Researcher: The binder covers a surface where helices meet strands on the double-stranded RNA-binding domain of Ribonuclease 3 from Campylobacter fetus subsp. fetus.

The target sequence is: DYKTTLQEITQARFGVTPRYELVSSSGPDHKKSFEMAVFLNDKELARAIGNSKKEAEQSAAWKVLQGMNI

The starting design, an 88-residue minibinder, is: MEKIYLSNREFAEKALELVLSGEIPASEIAKELAKARKKIIENGGKPVEVEIVDPKTGKVYIVKVSEEQAERSEEFFKNLAEADKNAQ

Predicted structure:
Amino acid sequence: DYKTTLQEITQARFGVTPRYELVSSSGPDHKKSFEMAVFLNDKELARAIGNSKKEAEQSAAWKVLQGMNI
Amino acid sequence: MEKIYLSNREFAEKALELVLSGEIPASEIAKELAKARKKIIENGGKPVEVEIVDPKTGKVYIVKVSEEQAERSEEFFKNLAEADKNAQ
């Protein structure tokens, strides 16, 4: 679970918790895409698109972890 | 002057810490990683050292990076720098 892993690292290292925000959504109701951004404090670290808000959040968290070589 | 050698993970974490605290802009870290990648290409693919300095403490953090590691980290900090610019 990428969201949980990111939270554990950021809390241990920086004393902060990631925050996720909806940037946009598009598509028909039965096939919506969601773009979510992940922040530490007020700084956006990554964005991702998914078929649900949770999926997009997991993908955004994964991008942060990849940038940190995890 | 204190020099501290870090693993790639430790360096990424320290660099992000410095960016989040406002001590170093993400664009500066991306720039240093781009220089490192160019050096690696010019030297036949051998890893090189990258340094960042914490301006508050004067500590020097050093990591040895391969081309793949430098490219991945450069992309991350470049995207972070662009997100800051777009947020205006």
């Amino acid at each position: 679970d990428y969201k949980t892993t990111l939270q554990e690292i950021t809390q241990a290292r920086f004393g902060v918790t990631p925050r996720y925000e909806l940037v946009s959504s598009s598509g028909p109701d039965h096939k919506k895409s969601f773009e979510m951004a992940v922040f530490l404090n007020d700084k956006e670290l990554a964005r991702a698109i998914g078929n649900s808000k949770k999926e997009a959040e997991q993908s955004a968290a994964w991008k942060v972890l990849q940038g940190m070589n995890i | 002057m204190e020099k501290i050698y870090l693993s790639n993970r430790e360096f990424a974490e320290k660099a992000l810490e410095l960016v989040l605290s406002g001590e170093i802009p993400a664009s500066e870290i991306a720039k240093e990683l781009a220089k490192a990648r160019k050096k690696i290409i010019e030297n036949g693919g051998k890893p090189v050292e990258v340094e960042i300095v914490d301006p508050k403490t004067g500590k020097v953090y050093i990591v040895k990076v391969s081309e793949e590691q430098a490219e991945r980290s450069e992309e991350f900090f470049k995207n972070l720098a662009e997100a800051d610019k777009n947020a205006q």

Modeller: That surface has a hydrophobic patch, including target Phe14, Leu40, Leu45 and Met68, bordered by charged Arg13, Lys43 and Glu44. The binder lays helices 1 and 3 across it. All structures and outcomes here come from computational predictions assessed at the interface, not from measurements.

Researcher: What happens with binder Asn8 to Leu, Phe76 to Ile, Ala81 to Val and Asp84 to Leu together?

Modeller: This mutant is predicted to bind worse, so the starting design stays. Originally, Phe76 rests on target Val64 and Gly67, and Asp84 forms a salt bridge with target Lys43. Leucine cannot keep that bridge, but the mutant has no reliable placement, leaving the cause uncertain.

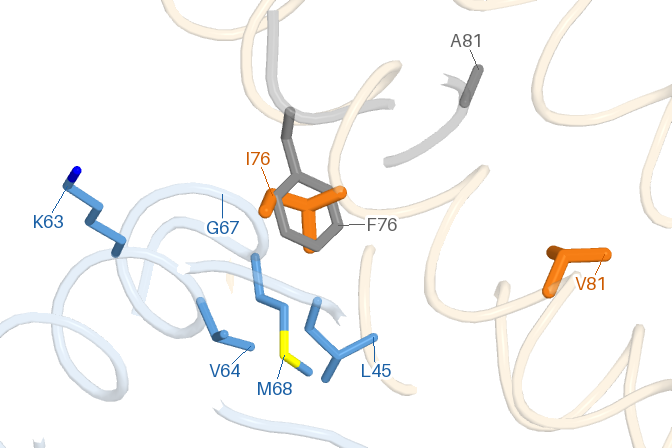
Phe76 to Ile and Ala81 to Val, with old side chains gray, new ones orange, and target residues including Leu45, Val64 and Gly67 blue. Here and below, any dashes link polar atoms that lie close in one sampled model; the discussion ignores those that don't recur across predictions.

Researcher: And Asn79 to His, on helix 3?

Modeller: The swap is predicted to stabilize the complex and gives the new running best. Asparagine makes no lasting contact, whereas histidine hydrogen-bonds to target Glu44 and lies against Glu44, Leu45 and Ala46. Its polar ring seems suited to both bonding with and covering this strand.

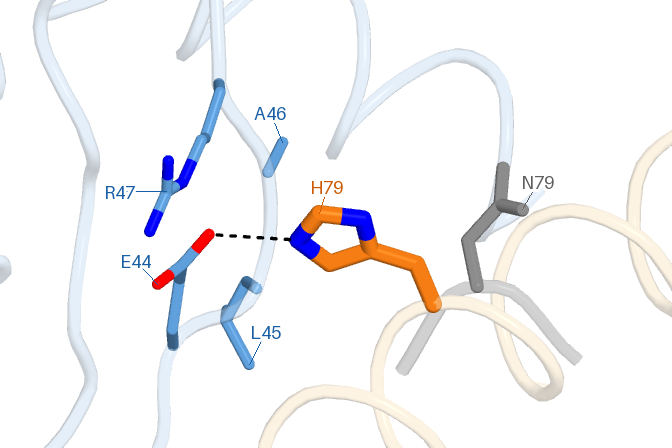
Asn79 to His beside target Glu44, Leu45, Ala46 and Arg47.

Researcher: What about changing its neighbour, Leu80 to Ile?

Modeller: This mutant is predicted to bind far better and becomes the running best. Both side chains touch target Leu45. Elsewhere, binder Leu16 gains contact with that leucine, and binder Asn8 gains a backbone hydrogen bond to target Asn69. Isoleucine branches nearer the backbone, which may seat the helices better.

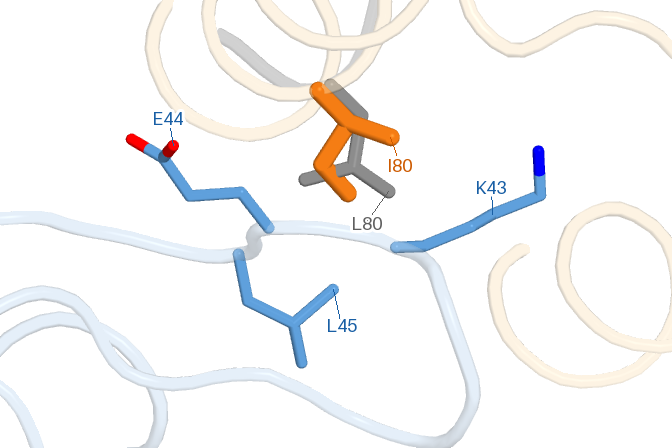
Leu80 to Ile beside target Lys43, Glu44 and Leu45.

Researcher: And Ile80 to Asn?

Modeller: Far worse binding is predicted, so isoleucine stays. Asparagine still touches target Leu45 and even hydrogen-bonds to its backbone. That bond probably cannot repay the cost of taking an amide out of water and giving up a hydrophobic fit.

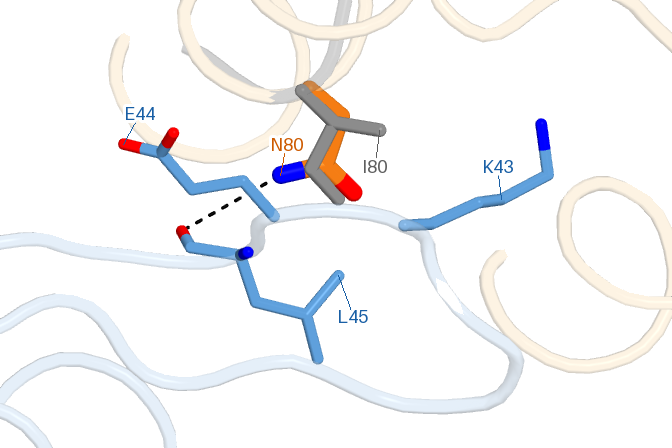
Ile80 to Asn beside target Lys43, Glu44 and Leu45.

Researcher: What does binder Gln69 to Glu do?

Modeller: Predicted binding is about the same, and the swap is not kept. Neither side chain holds a contact from this helix 3 position, so the added charge has no evident partner.

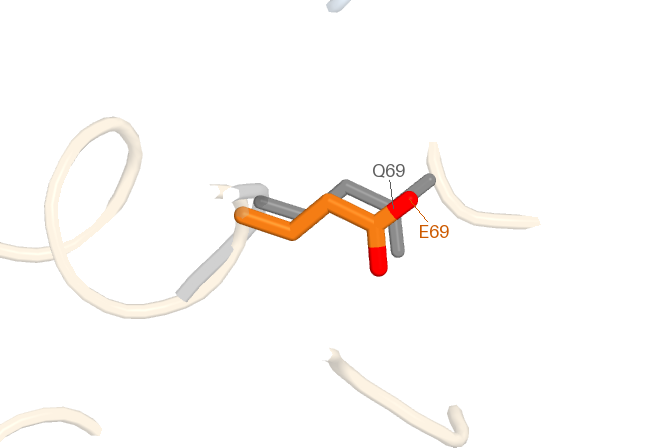
Gln69 to Glu, with no target residue near enough to draw.

Researcher: On helix 1, how about Arg9 to Asp, Glu13 to His, Leu16 to Val and Leu20 to Ala?

Modeller: Together they are predicted to destabilize the complex greatly, and are dropped. In the running best, Arg9 touches target Ile70, Glu13 pairs with target Arg13, and both leucines cover target Phe14 and nearby residues. Shortening them plausibly uncovers that patch, but the mutant cannot be placed confidently, and no single swap can be blamed.

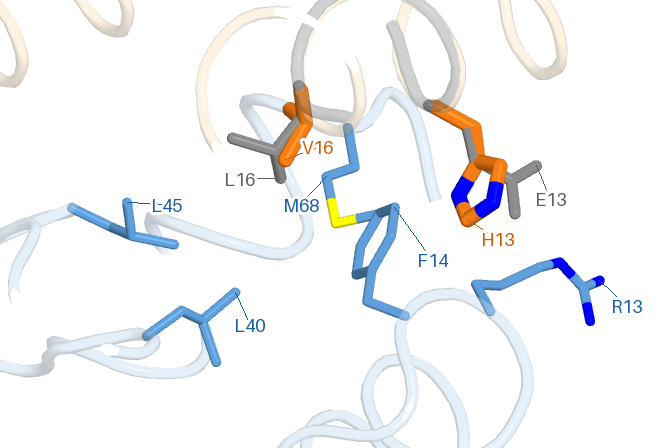
Leu16 to Val and Glu13 to His, overlaid on the earlier design's pose, near target Arg13, Phe14, Leu45 and Met68.

Researcher: What about Arg72 to Asp, on helix 3?

Modeller: It is predicted to bind worse, so arginine remains. Arg72 hydrogen-bonds to Asn69 in a target loop, while aspartate makes no consistent contact, probably because it is too short to reach.

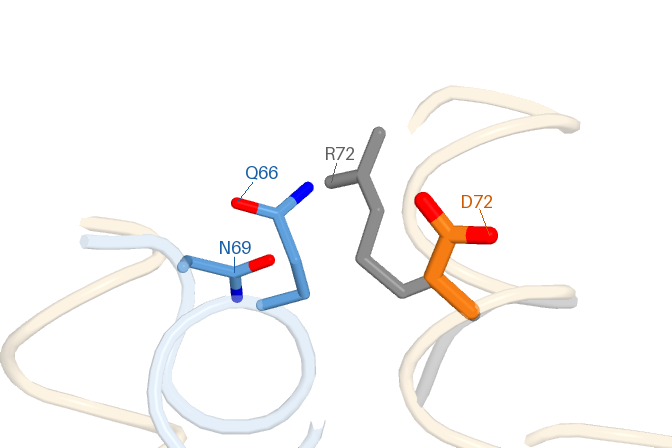
Arg72 to Asp near target Gln66 and Asn69.

Researcher: Suppose Ala30 to Glu, Phe76 to Leu, His79 to Asn and Ile80 to Leu come together?

Modeller: The prediction is far worse binding, and the running best stands. Position 30, on helix 2, stays out of contact, while position 76 loses target Val64. Asn79 bonds to the backbone of target Leu45 but lacks histidine's spread from Glu44 to Arg47. Undoing both earlier gains, at 79 and 80, is a likely cause, though the swaps are not separated here.

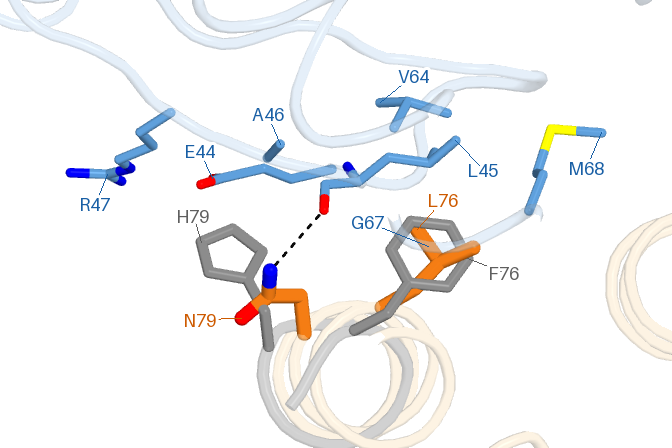
His79 to Asn and Phe76 to Leu near target Glu44, Leu45, Val64 and Gly67.

Researcher: And Glu17 to Leu, on helix 1?

Modeller: The complex is predicted to be about as stable, so glutamate stays. Either side chain leans on target Phe14. Glutamate's carbon stem may already supply the packing available here.

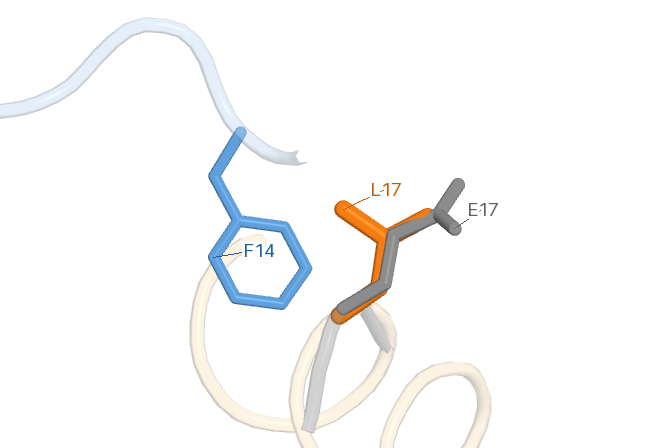
Glu17 to Leu beside target Phe14.

Researcher: How does a mutant with Asn8 to Leu, Ser73 to Ala, His79 to Ser and Asp84 to Ile fare?

Modeller: It is predicted to bind far worse and is set aside. In the running best, Asn8 has a backbone hydrogen bond with target Asn69, Ser73 only grazes the target, His79 covers the strand, and Asp84 pairs with target Lys43. Losing the ring and the charge could both matter, but there is no dependable pose from which to read new contacts.

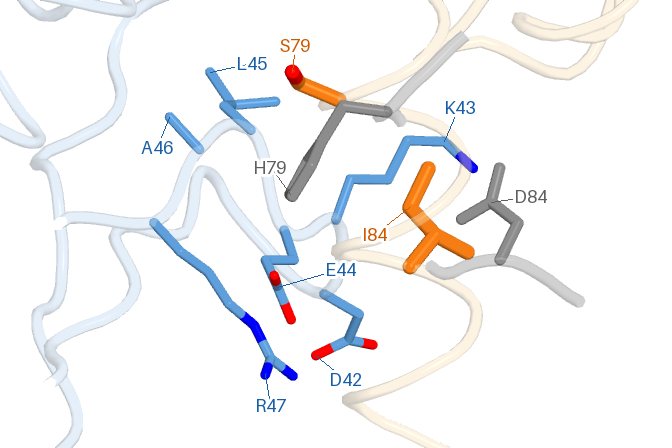
His79 to Ser and Asp84 to Ile, overlaid on the earlier design's pose, near target Lys43, Glu44 and Leu45.

Researcher: What about Glu17 to Asn?

Modeller: Predicted binding hardly moves, and Glu17 is retained. Asparagine also touches target Phe14, so this contact appears to accept charged, hydrophobic and neutral polar side chains alike.

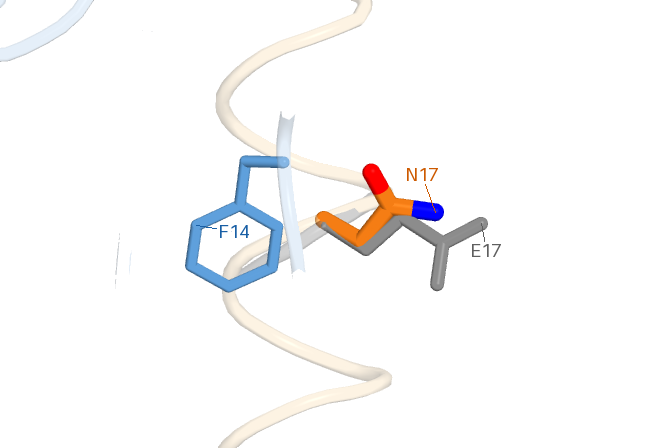
Glu17 to Asn beside target Phe14.

Researcher: And binder Glu13 to Phe?

Modeller: No real change in stability is predicted, and the swap is not adopted. Glutamate forms a salt bridge with target Arg13 and touches Phe14. Phenylalanine instead lies against target Ile9, Arg13, Met68 and Ile70, so broader packing may offset the lost charge pair.

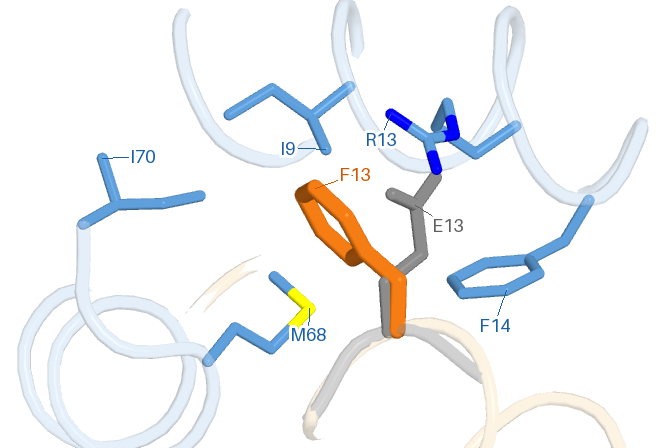
Glu13 to Phe among target Ile9, Arg13, Phe14, Met68 and Ile70.

Researcher: What comes of Arg72 to Gln, Phe76 to Leu, His79 to Ser and Ile80 to Leu?

Modeller: They are predicted to destabilize the complex severely, leaving the running best unchanged. Gln72 loses arginine's hydrogen bond to target Asn69, and Leu76 misses target Val64. Ser79 bonds to the backbone of target Leu45 without histidine's packing, while position 80 returns to the less favored leucine. Several losses probably add up.

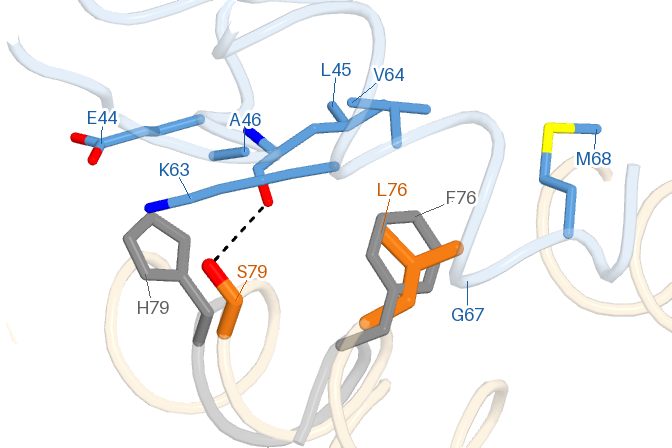
Phe76 to Leu and His79 to Ser near target Glu44, Leu45, Val64 and Gly67.

Researcher: And His79 to Leu alone?

Modeller: That mutant is predicted to bind far worse, so histidine stays. The hydrogen bond to target Glu44 and the packing from Glu44 to Arg47 disappear, with no stable contact replacing them. Hydrophobic bulk alone apparently cannot substitute for the flat, polar ring.

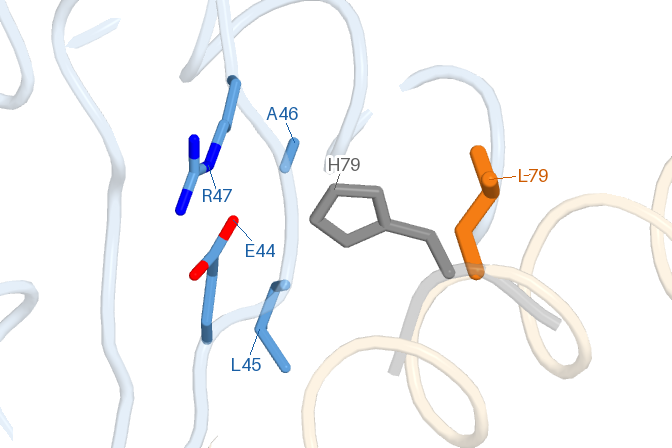
His79 to Leu beside target Glu44, Leu45, Ala46 and Arg47.

Researcher: How about Glu10 to Asp, Glu13 to Ile, Phe76 to Leu and Asn86 to Arg?

Modeller: This combination is predicted to bind better and becomes the running best. From previously unengaged positions, Asp10 forms a salt bridge with target Arg13, and Arg86 with target Glu44, though close to the like charge of target Arg47. Ile13 gives up glutamate's bridge but still touches target Arg13 and Phe14. Leu76 keeps target Leu45 and Gly67 while losing Val64.

Elsewhere, binder Ser73 gains hydrogen bonds to target Asn69 and the Gly67 backbone, while binder Leu16 loses target Leu45 and Met68. No one swap can take the credit.

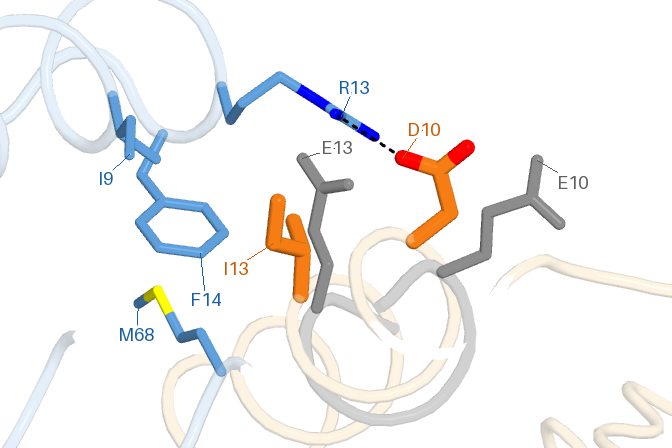
Glu13 to Ile and Glu10 to Asp near target Ile9, Arg13, Phe14 and Met68.

Researcher: What does Asp10 to Leu do from there?

Modeller: It leaves predicted binding about level, and Asp10 stays. Leucine only brushes target Arg13, and the salt bridge is gone. That suggests the bridge contributes little, as is common for charge pairs exposed to water.

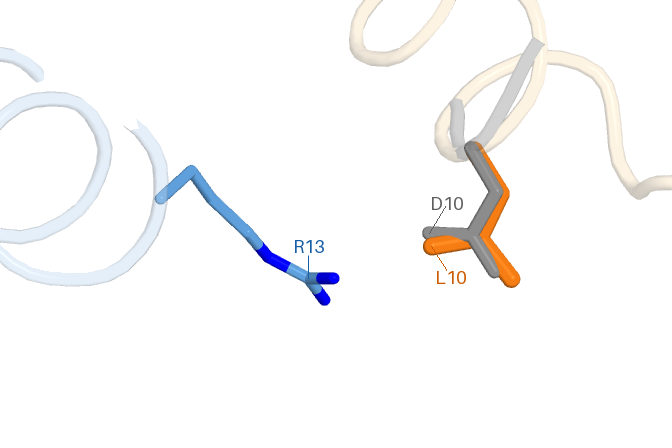
Asp10 to Leu near target Arg13.

Researcher: And Leu20 to Met, on helix 1?

Modeller: Much the same stability is predicted, so leucine is kept. Methionine retains target Phe14 and Leu40 but loses Lys43, while binder Leu16 regains target Leu45. Another hydrophobic side chain of similar size seems to serve equally well.

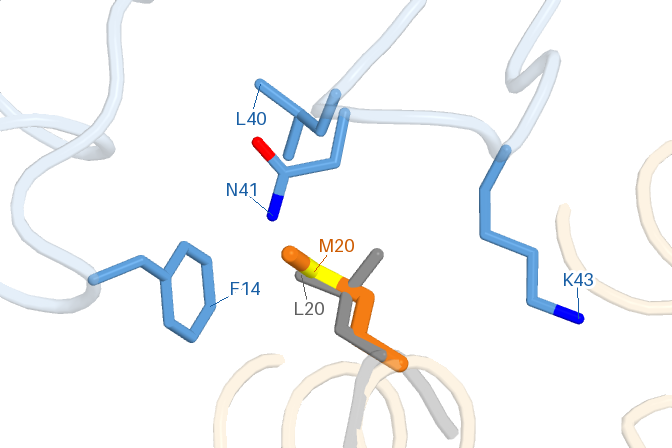
Leu20 to Met beside target Phe14, Leu40 and Lys43.

Researcher: What about Leu20 to Lys?

Modeller: It is predicted to destabilize the complex greatly and is discarded. Of leucine's target partners, lysine keeps only Leu40, and binder Leu16 also loses target Phe14. A positive charge probably sits poorly on this hydrophobic patch, especially near target Lys43.

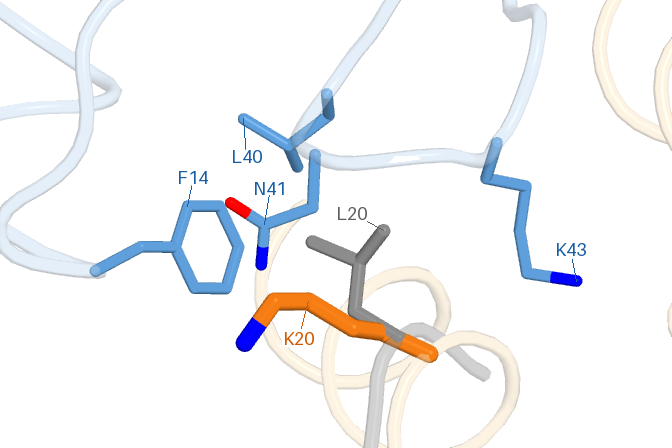
Leu20 to Lys beside target Phe14, Leu40 and Lys43.

Researcher: Which design is best overall?

Modeller: The one carrying Glu10 to Asp, Glu13 to Ile, Phe76 to Leu, Asn79 to His, Leu80 to Ile and Asn86 to Arg. It is predicted to bind far better than the start, with a confidently modelled interface.

Its sequence is: MEKIYLSNRDFAIKALELVLSGEIPASEIAKELAKARKKIIENGGKPVEVEIVDPKTGKVYIVKVSEEQAERSEELFKHIAEADKRAQ

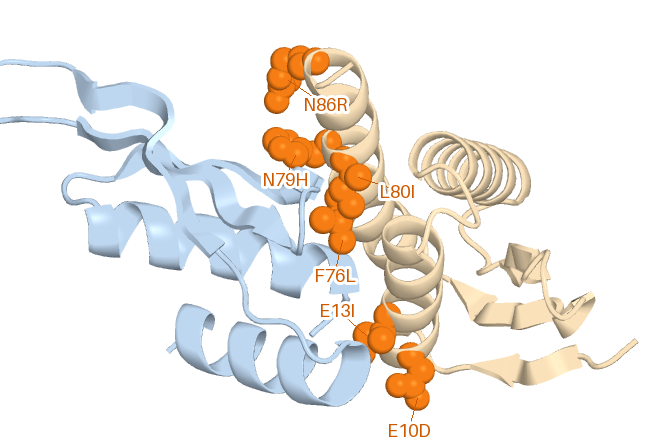
The whole final complex, with the target pale blue, the binder pale orange and side chains that differ from the start as orange spheres.

Researcher: So what does this target want from a binder?

Modeller: The predictions favor a close fit of helix 3 along the target strand from Glu44 to Arg47, with histidine at binder position 79 to pack and hydrogen-bond, and isoleucine at 80 against target Leu45. On helix 1, they favor leucine or methionine at 20, over target Phe14 and Leu40. At binder position 72, long arginine is preferred to short, acidic aspartate.

Binder positions 10, 13 and 17 tolerate varied chemistry, and leucine at 76 is acceptable in the best design, where His79 and Ile80 remain. Binder Leu16 and Asp84 seem prudent to keep, though they change only alongside other swaps.

The predictions argue against lysine at 20, leucine or asparagine at either 79 or 80, and trading a good hydrophobic fit for an extra hydrogen bond.